A protein surface where a helix, a strand and loops meet poses a mixed chemical problem: a binder must cover nonpolar side chains while compensating polar groups for the water they lose. Here that surface belonged to a putative pterin-4-alpha-carbinolamine dehydratase from Flavobacteriales, and the binder was a nanobody. All structures and binding effects were computed estimates that only experiments could confirm.

Target sequence: MISNKKCIPCQGGIPPLKNKEINLLMKQLEVGWGVYESKEIRKEYLFTKYTDAIIFTNKIAELSEKESHHPFIHIDYKKVTIILFTHKINGLHENDFILASKCDLIFKSLTKNSE

Starting nanobody: QVQLQESGGGLVQAGGSLRLSCAASERDSRIGSAGWFRQGPGKEREFAAAINLRGDHTYYADSVKGRFTISRDNDKNTVYLQMNSLKPDDTAVYYCAAVNYQVSFDSDFEEMIDYWGQGTQVTVSS

Here is the predicted structure of the unmutated complex.
Amino acid sequence: MISNKKCIPCQGGIPPLKNKEINLLMKQLEVGWGVYESKEIRKEYLFTKYTDAIIFTNKIAELSEKESHHPFIHIDYKKVTIILFTHKINGLHENDFILASKCDLIFKSLTKNSE
Amino acid sequence: QVQLQESGGGLVQAGGSLRLSCAASERDSRIGSAGWFRQGPGKEREFAAAINLRGDHTYYADSVKGRFTISRDNDKNTVYLQMNSLKPDDTAVYYCAAVNYQVSFDSDFEEMIDYWGQGTQVTVSS
């Protein structure tokens, strides 16, 4: 239930997660997340309406402020790409996976309600 | 427990072709980023080819480039290796390997592999 965790402040100088740790955390995420350069995780969310992509983005922004952890968000029309990375350690932290799991919950909530 | 199952190996004449398939042995198991490794007689296992989950990025060892093509059918949860212009040196046990999520090949893909197949023998006669 990684989605039930809260992001905690990340102290600089600690090492980023290693490949075994990344693998274990990736298994707790929904399908669609991928690992890139062992330093970041990314997922593309596809929407049927452009306005839903914008609504999703705004909800991610609200989440990010609440958790004090901010992804890179790329909007390409009906496609929103979320990229998570912890700058202080130049790599991945558990917070990246916590936020990733919550992004998935927001997506499910938004698409389930439009049925 | 997830296991990968290779098929399509066998005996073939030099210059011939074979197509290997790799599927998860359990229902609902997902093949993410995947690849093929091979081990010839008296040799260490070596990388041959890899494909990402989306299928839009492939990578090949120099020894097979231009002759082998990796592909996938995500509706069938299956990865393929088309081997053309086979040589006796291609004789090896071919292993399918995978992780259940997307990994870019500028990552340490081999280090992240969770699932290995049992291997399928390919023998190329002259």

Numbering runs sequentially along each chain, without an antibody numbering scheme. Each round altered the baseline, the best design up to that point. The starting design had no reliably modelled position on the target.

## Round 1: Position 101

With glutamate in place of Tyr101, in its CDR3 loop, the binder was predicted to bind less avidly than the baseline. An aromatic ring had given way to a negative charge, but neither design docked convincingly, so contacts could not explain the decline. Tyr101 stayed.

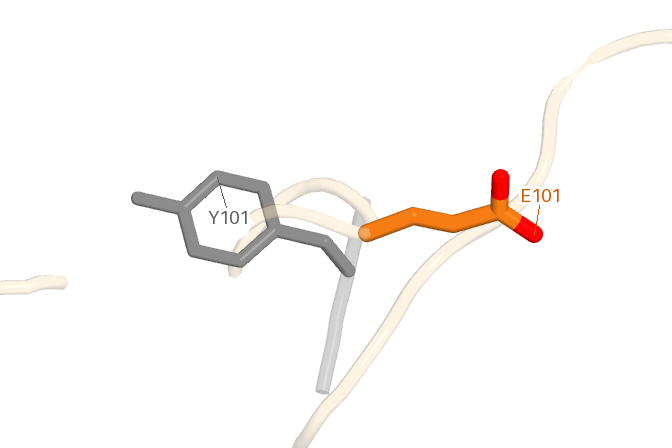
Glutamate in place of Tyr101, with the old binder overlaid on the new pose and no target residue near enough to draw; close-ups show old side chains gray, new ones orange and target residues blue. Each close-up shows one of several predicted models, with close polar atoms joined by dashes; the text follows the consensus of the predictions, so the two can differ.

## Round 2: Positions 54, 104 and 107

Proline in place of Arg54 in CDR2, with asparagine in place of both Ser104 and Ser107 in CDR3, left the predicted hold about as it was. The binder's placement remained uncertain, and none was kept.

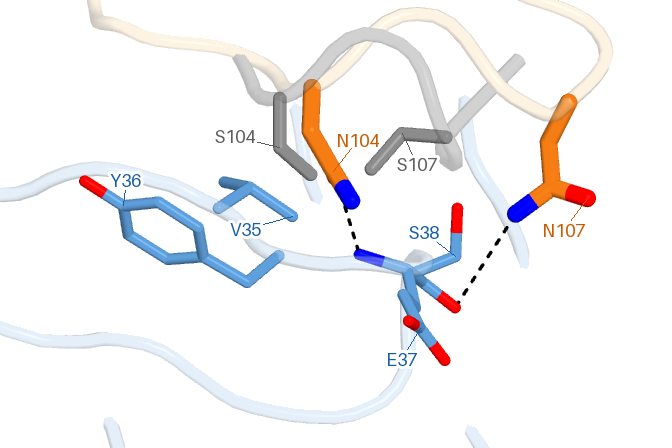
Asparagine in place of Ser104 and Ser107, with target residues Val35 to Ser38.

## Round 3: Position 102

With valine in place of Gln102 in CDR3, predicted affinity increased, and a credible pose emerged. Val102 packed against the target's Tyr36 and formed a backbone-to-backbone hydrogen bond with its Val35, both strand residues. Beta-branched valine favors an extended backbone, which may have helped the loop pair with that strand. This became the baseline.

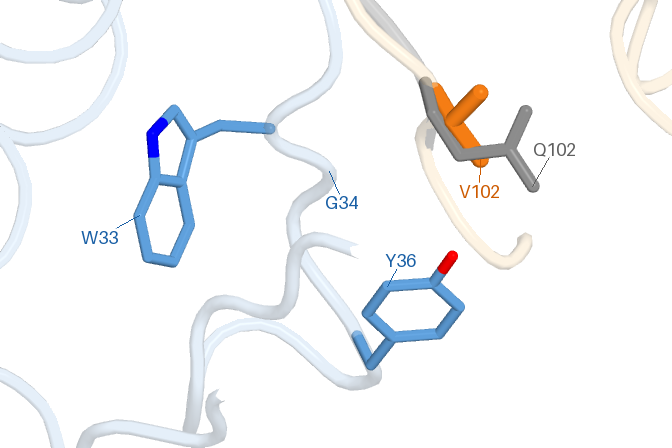
Valine in place of Gln102, with the target's Trp33, Gly34 and Tyr36.

## Round 4: Position 111

According to the prediction, aspartate in place of Glu111 in CDR3 made the binder better at holding the target. Glutamate had only grazed Asn19, Lys20 and Asn23 on the target's helix, whereas aspartate packed against Lys20. The shorter side chain perhaps settled more easily while keeping a negative charge near the lysine. It was retained.

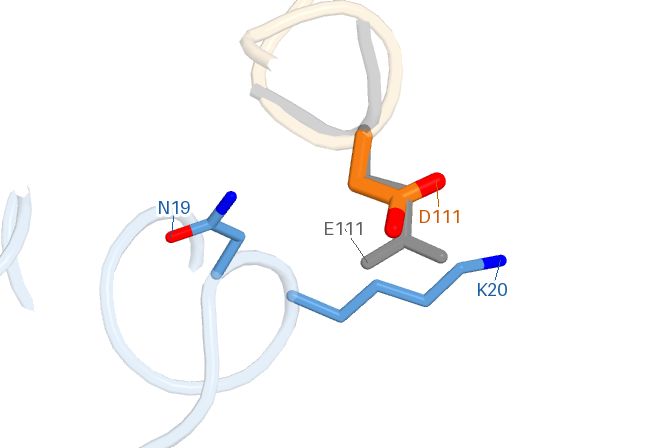
Aspartate in place of Glu111, with the target's Asn19 and Lys20.

## Round 5: Positions 106, 108 and 111

Proline in place of Asp106, with asparagine in place of both Asp108 and Asp111, appeared strongly detrimental to predicted binding. In the baseline, Asp106 had no stable contact, Asp108's backbone hydrogen-bonded to the target's Asn19, and Asp111 lay against its Lys20. The variant had no dependable pose. Removing three charges or stiffening CDR3 could have been responsible, and the set was discarded.

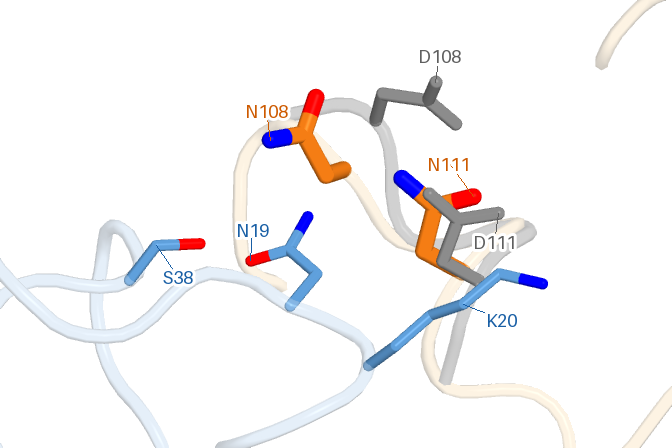
Asparagine in place of Asp108 and Asp111, overlaid on the earlier pose, with the target's Asn19, Lys20 and Ser38.

## Round 6: Positions 101, 106 and 111

With phenylalanine in place of both Tyr101 and Asp106, and threonine in place of Asp111, the binder was expected to bind far less avidly. Tyr101 had hydrogen-bonded to the target's Asn23 and packed on its Met26 and Val35; now the docking was uncertain. Phenylalanine lacks tyrosine's hydroxyl, a plausible cost, though the other substitutions might have mattered as much. The baseline stood.

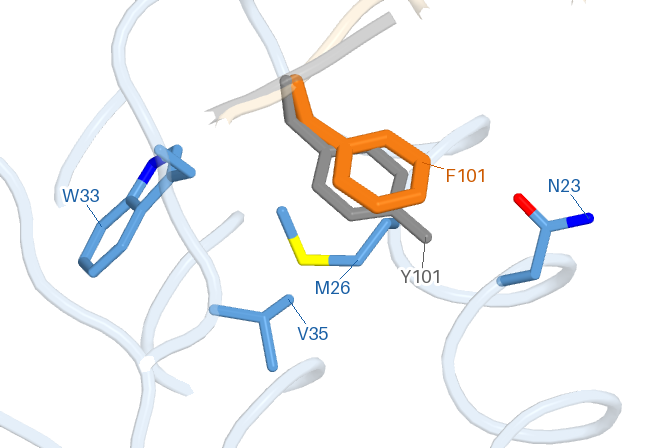
Phenylalanine in place of Tyr101, with the target's Asn23, Met26, Trp33 and Val35.

## Round 7: Position 112

Phenylalanine in place of Met112 in CDR3 tightened the predicted hold. Methionine had packed against the target's Asn19 and Ile22, with a backbone hydrogen bond to its Asn23. Phenylalanine preserved these and also reached the target's Val35, suggesting that a broad ring better filled the space between helix and strand.

Nearby, the binder's Asp111 left the target's Lys20 to pack against and hydrogen-bond with Asn19, while the binder's Asp106 gained a hydrogen bond to the target backbone at Glu37. Phe112 was carried forward.

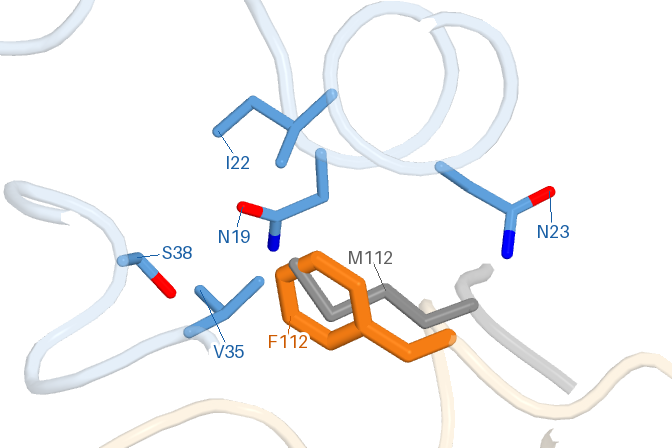
Phenylalanine in place of Met112, with the target's Asn19, Ile22, Asn23, Val35 and Ser38.

## Round 8: Position 52

With leucine in place of Asn52 in CDR2, predicted affinity decreased. Neither residue touched the target consistently, yet the binder's Asp106 lost its hydrogen bond and packing with the target's Glu37. The effect was presumably indirect, through the shape of CDR3. Asn52 stayed.

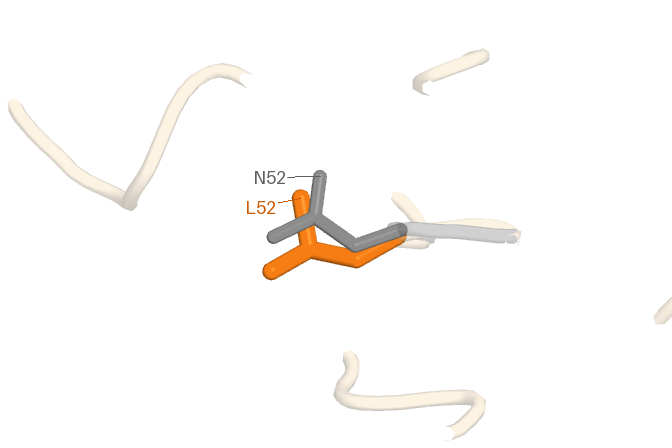
Leucine in place of Asn52, with no target residue near enough to draw.

## Round 9: Position 101

According to the prediction, methionine in place of Tyr101 made the binder far worse at holding the target. Methionine still packed on the target's Met26, but lost tyrosine's contact with Val35 and hydrogen bond to Asn23. The binder's Phe112 and Asp114 also lost hydrogen bonds to Asn23, although Phe112 now packed against it, and Asp106 lost its bond to the target's Glu37. Tyrosine seemed to organize a wider polar network, and it was kept.

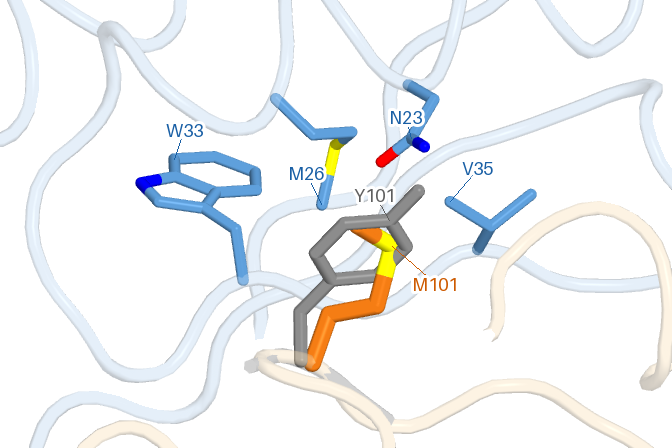
Methionine in place of Tyr101, with the target's Asn23, Met26, Trp33 and Val35.

## Round 10: Position 101

Leucine in place of Tyr101 appeared severely detrimental to predicted binding, and no trustworthy pose remained. Leucine could offer nonpolar surface to the target's Met26 and Val35, but no side-chain hydrogen bond to its Asn23. Taken together, the variants suggested that this position needed both ring and hydroxyl. The baseline was unchanged.

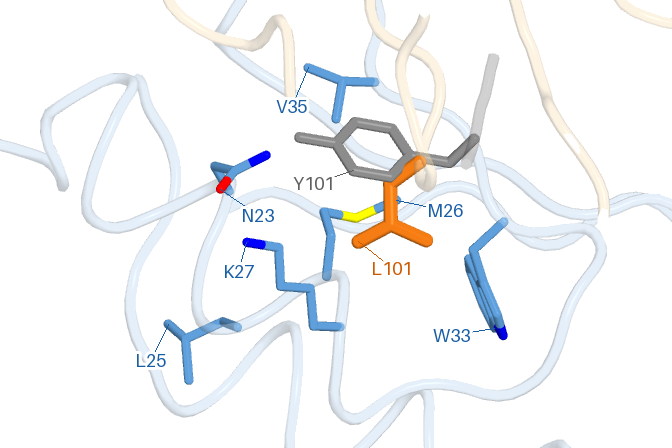
Leucine in place of Tyr101, overlaid on the earlier pose, with target residues including Asn23, Met26 and Val35.

## Round 11: Positions 106, 107 and 113

With serine in place of Asp106, proline in place of Ser107 and methionine in place of Ile113, the binder was expected to bind more avidly. Asp106 had packed on the target's Glu37 and bonded to its backbone, at the price of bringing like charges together. Ser107 had bonded to the target backbone at Glu37 and Ser38. None of the new residues made lasting contact, nor had Ile113, though the binder's Asp108 gained packing on the target's Asn19.

Relieved repulsion or a stiffer CDR3 may have outweighed the lost bonds, but the contributions could not be separated. All three entered the baseline.

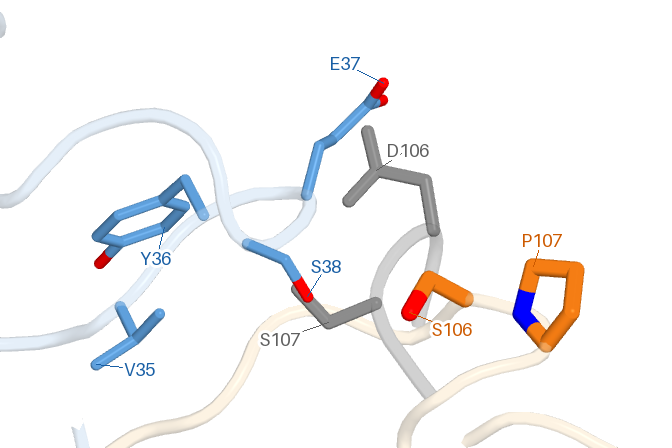
Serine in place of Asp106 and proline in place of Ser107, with target residues Val35 to Ser38.

## Round 12: Position 33

Threonine in place of Ser33 in CDR1 left the predicted hold tighter. Neither residue made steady target contact, so the added methyl group probably acted by repositioning CDR3. The binder's Ser106 now packed on the target's Glu37 and hydrogen-bonded to its Ser38, and Pro107's backbone bonded to the target's Asn19. In exchange, the binder's Asp108 and Asp111 lost side-chain hydrogen bonds to Asn19, and Asp108 its packing there. Thr33 was kept.

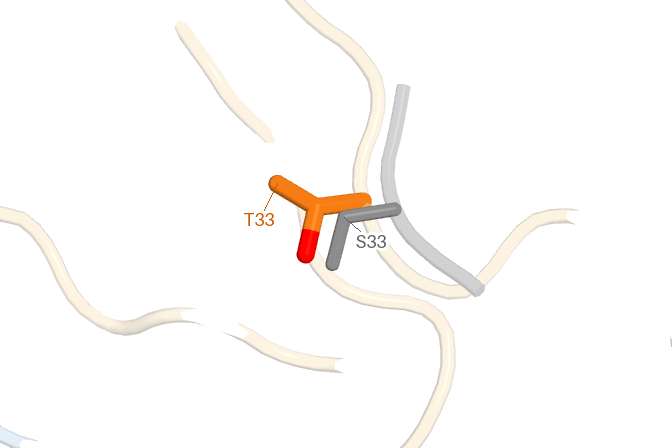
Threonine in place of Ser33, with no target residue near enough to draw.

## Round 13: Position 108

With glycine in place of Asp108, predicted affinity stayed about the same. Both residues hydrogen-bonded to the target's Asn19 through their backbone, which likely made the side chain dispensable in this baseline. Asp108 remained.

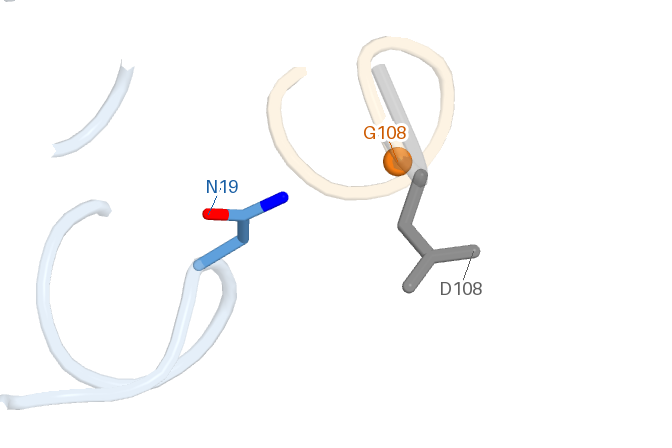
Glycine in place of Asp108, with the target's Asn19.

## Round 14: Positions 54, 99 and 107

According to the prediction, tyrosine in place of Arg54, glutamine in place of Val99 and serine in place of Pro107 made the binder much worse at holding the target. Position 54 stayed without firm contact. In CDR3, Gln99 hydrogen-bonded to the target's Asn23, which valine had only brushed, and the binder's Arg30 gained packing on the target's Val31.

However, Ser107 lacked proline's backbone bond to the target's Asn19, and Ser106 lost hold of the target's Glu37 and Ser38. Asp108 traded its backbone bond to Asn19 for side-chain contacts. The new interactions apparently could not repay a rearranged loop, though no single substitution could be blamed. All were dropped.

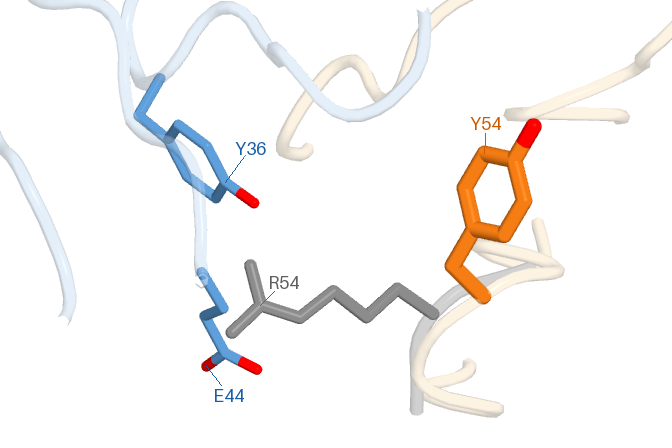
Tyrosine in place of Arg54, with the target's Tyr36 and Glu44.

## Round 15: Positions 52, 105 and 112

Isoleucine in place of Asn52, with tyrosine in place of both Phe105 and Phe112, appeared beneficial to predicted binding. Position 52 still made no steady contact, while Tyr105 in CDR3 now skimmed the target's Glu37. Tyr112 kept phenylalanine's contacts and added hydrogen bonds to the target's Asn19 and Ser38. Its hydroxyl offered a plausible explanation, but was never tested alone. All three were retained.

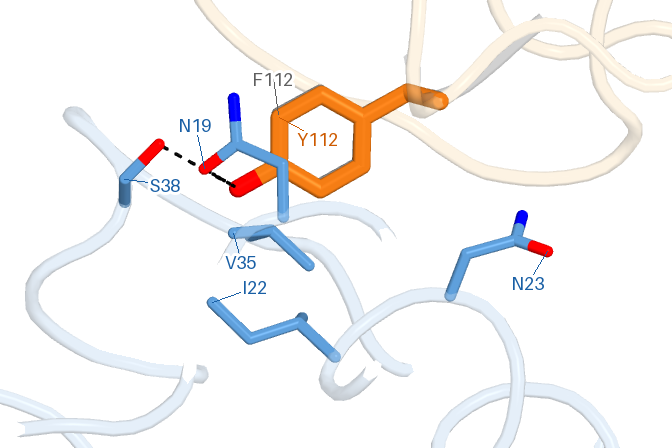
Tyrosine in place of Phe112, with the target's Asn19, Ile22, Asn23, Val35 and Ser38.

## What the target favored

The design from round 15 was the best overall, with a confidently modelled interface and far better predicted binding than the start.

Final nanobody: QVQLQESGGGLVQAGGSLRLSCAASERDSRIGTAGWFRQGPGKEREFAAAIILRGDHTYYADSVKGRFTISRDNDKNTVYLQMNSLKPDDTAVYYCAAVNYVVSYSPDFEDYMDYWGQGTQVTVSS

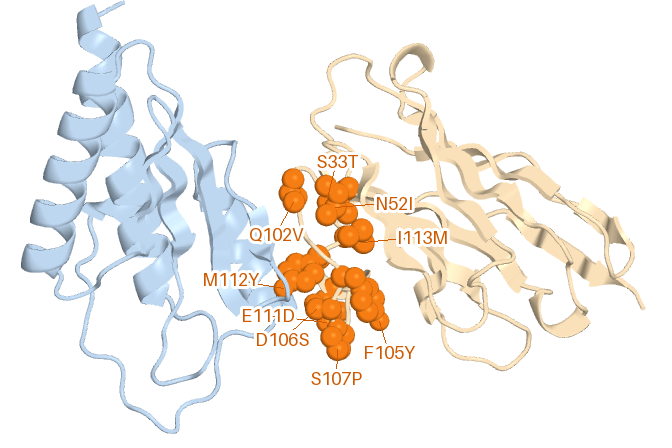
The final complex, with the target pale blue, the binder pale orange and side chains differing from the start as orange spheres.

The predictions favored a CDR3 spanning the target's helix and strand. Along the strand, the binder's Val102 and Ser104 paired backbones with Val35 and packed on Tyr36, while Val103 packed on Val35. The binder's Tyr101 and Tyr112 combined aromatic packing, on Met26 and Ile22 respectively and both on Val35, with hydrogen bonds to neighboring polar groups.

Acidic residues suited the helix, where the binder's Asp111 lay against Asn19 and Lys20, and its Asp114 bonded to Asn23 and formed a salt bridge with Lys27. Beside the target's Glu37, the preferred design had a small, neutral serine at 106, followed by Pro107 and Asp108, whose backbones held the target's Asn19. Away from the interface, the predictions favored threonine at binder position 33.

They argued against replacing Tyr101 and, more tentatively, against putting negative charge beside the target's Glu37 or accepting new side-chain contacts at the expense of CDR3's backbone hydrogen bonds.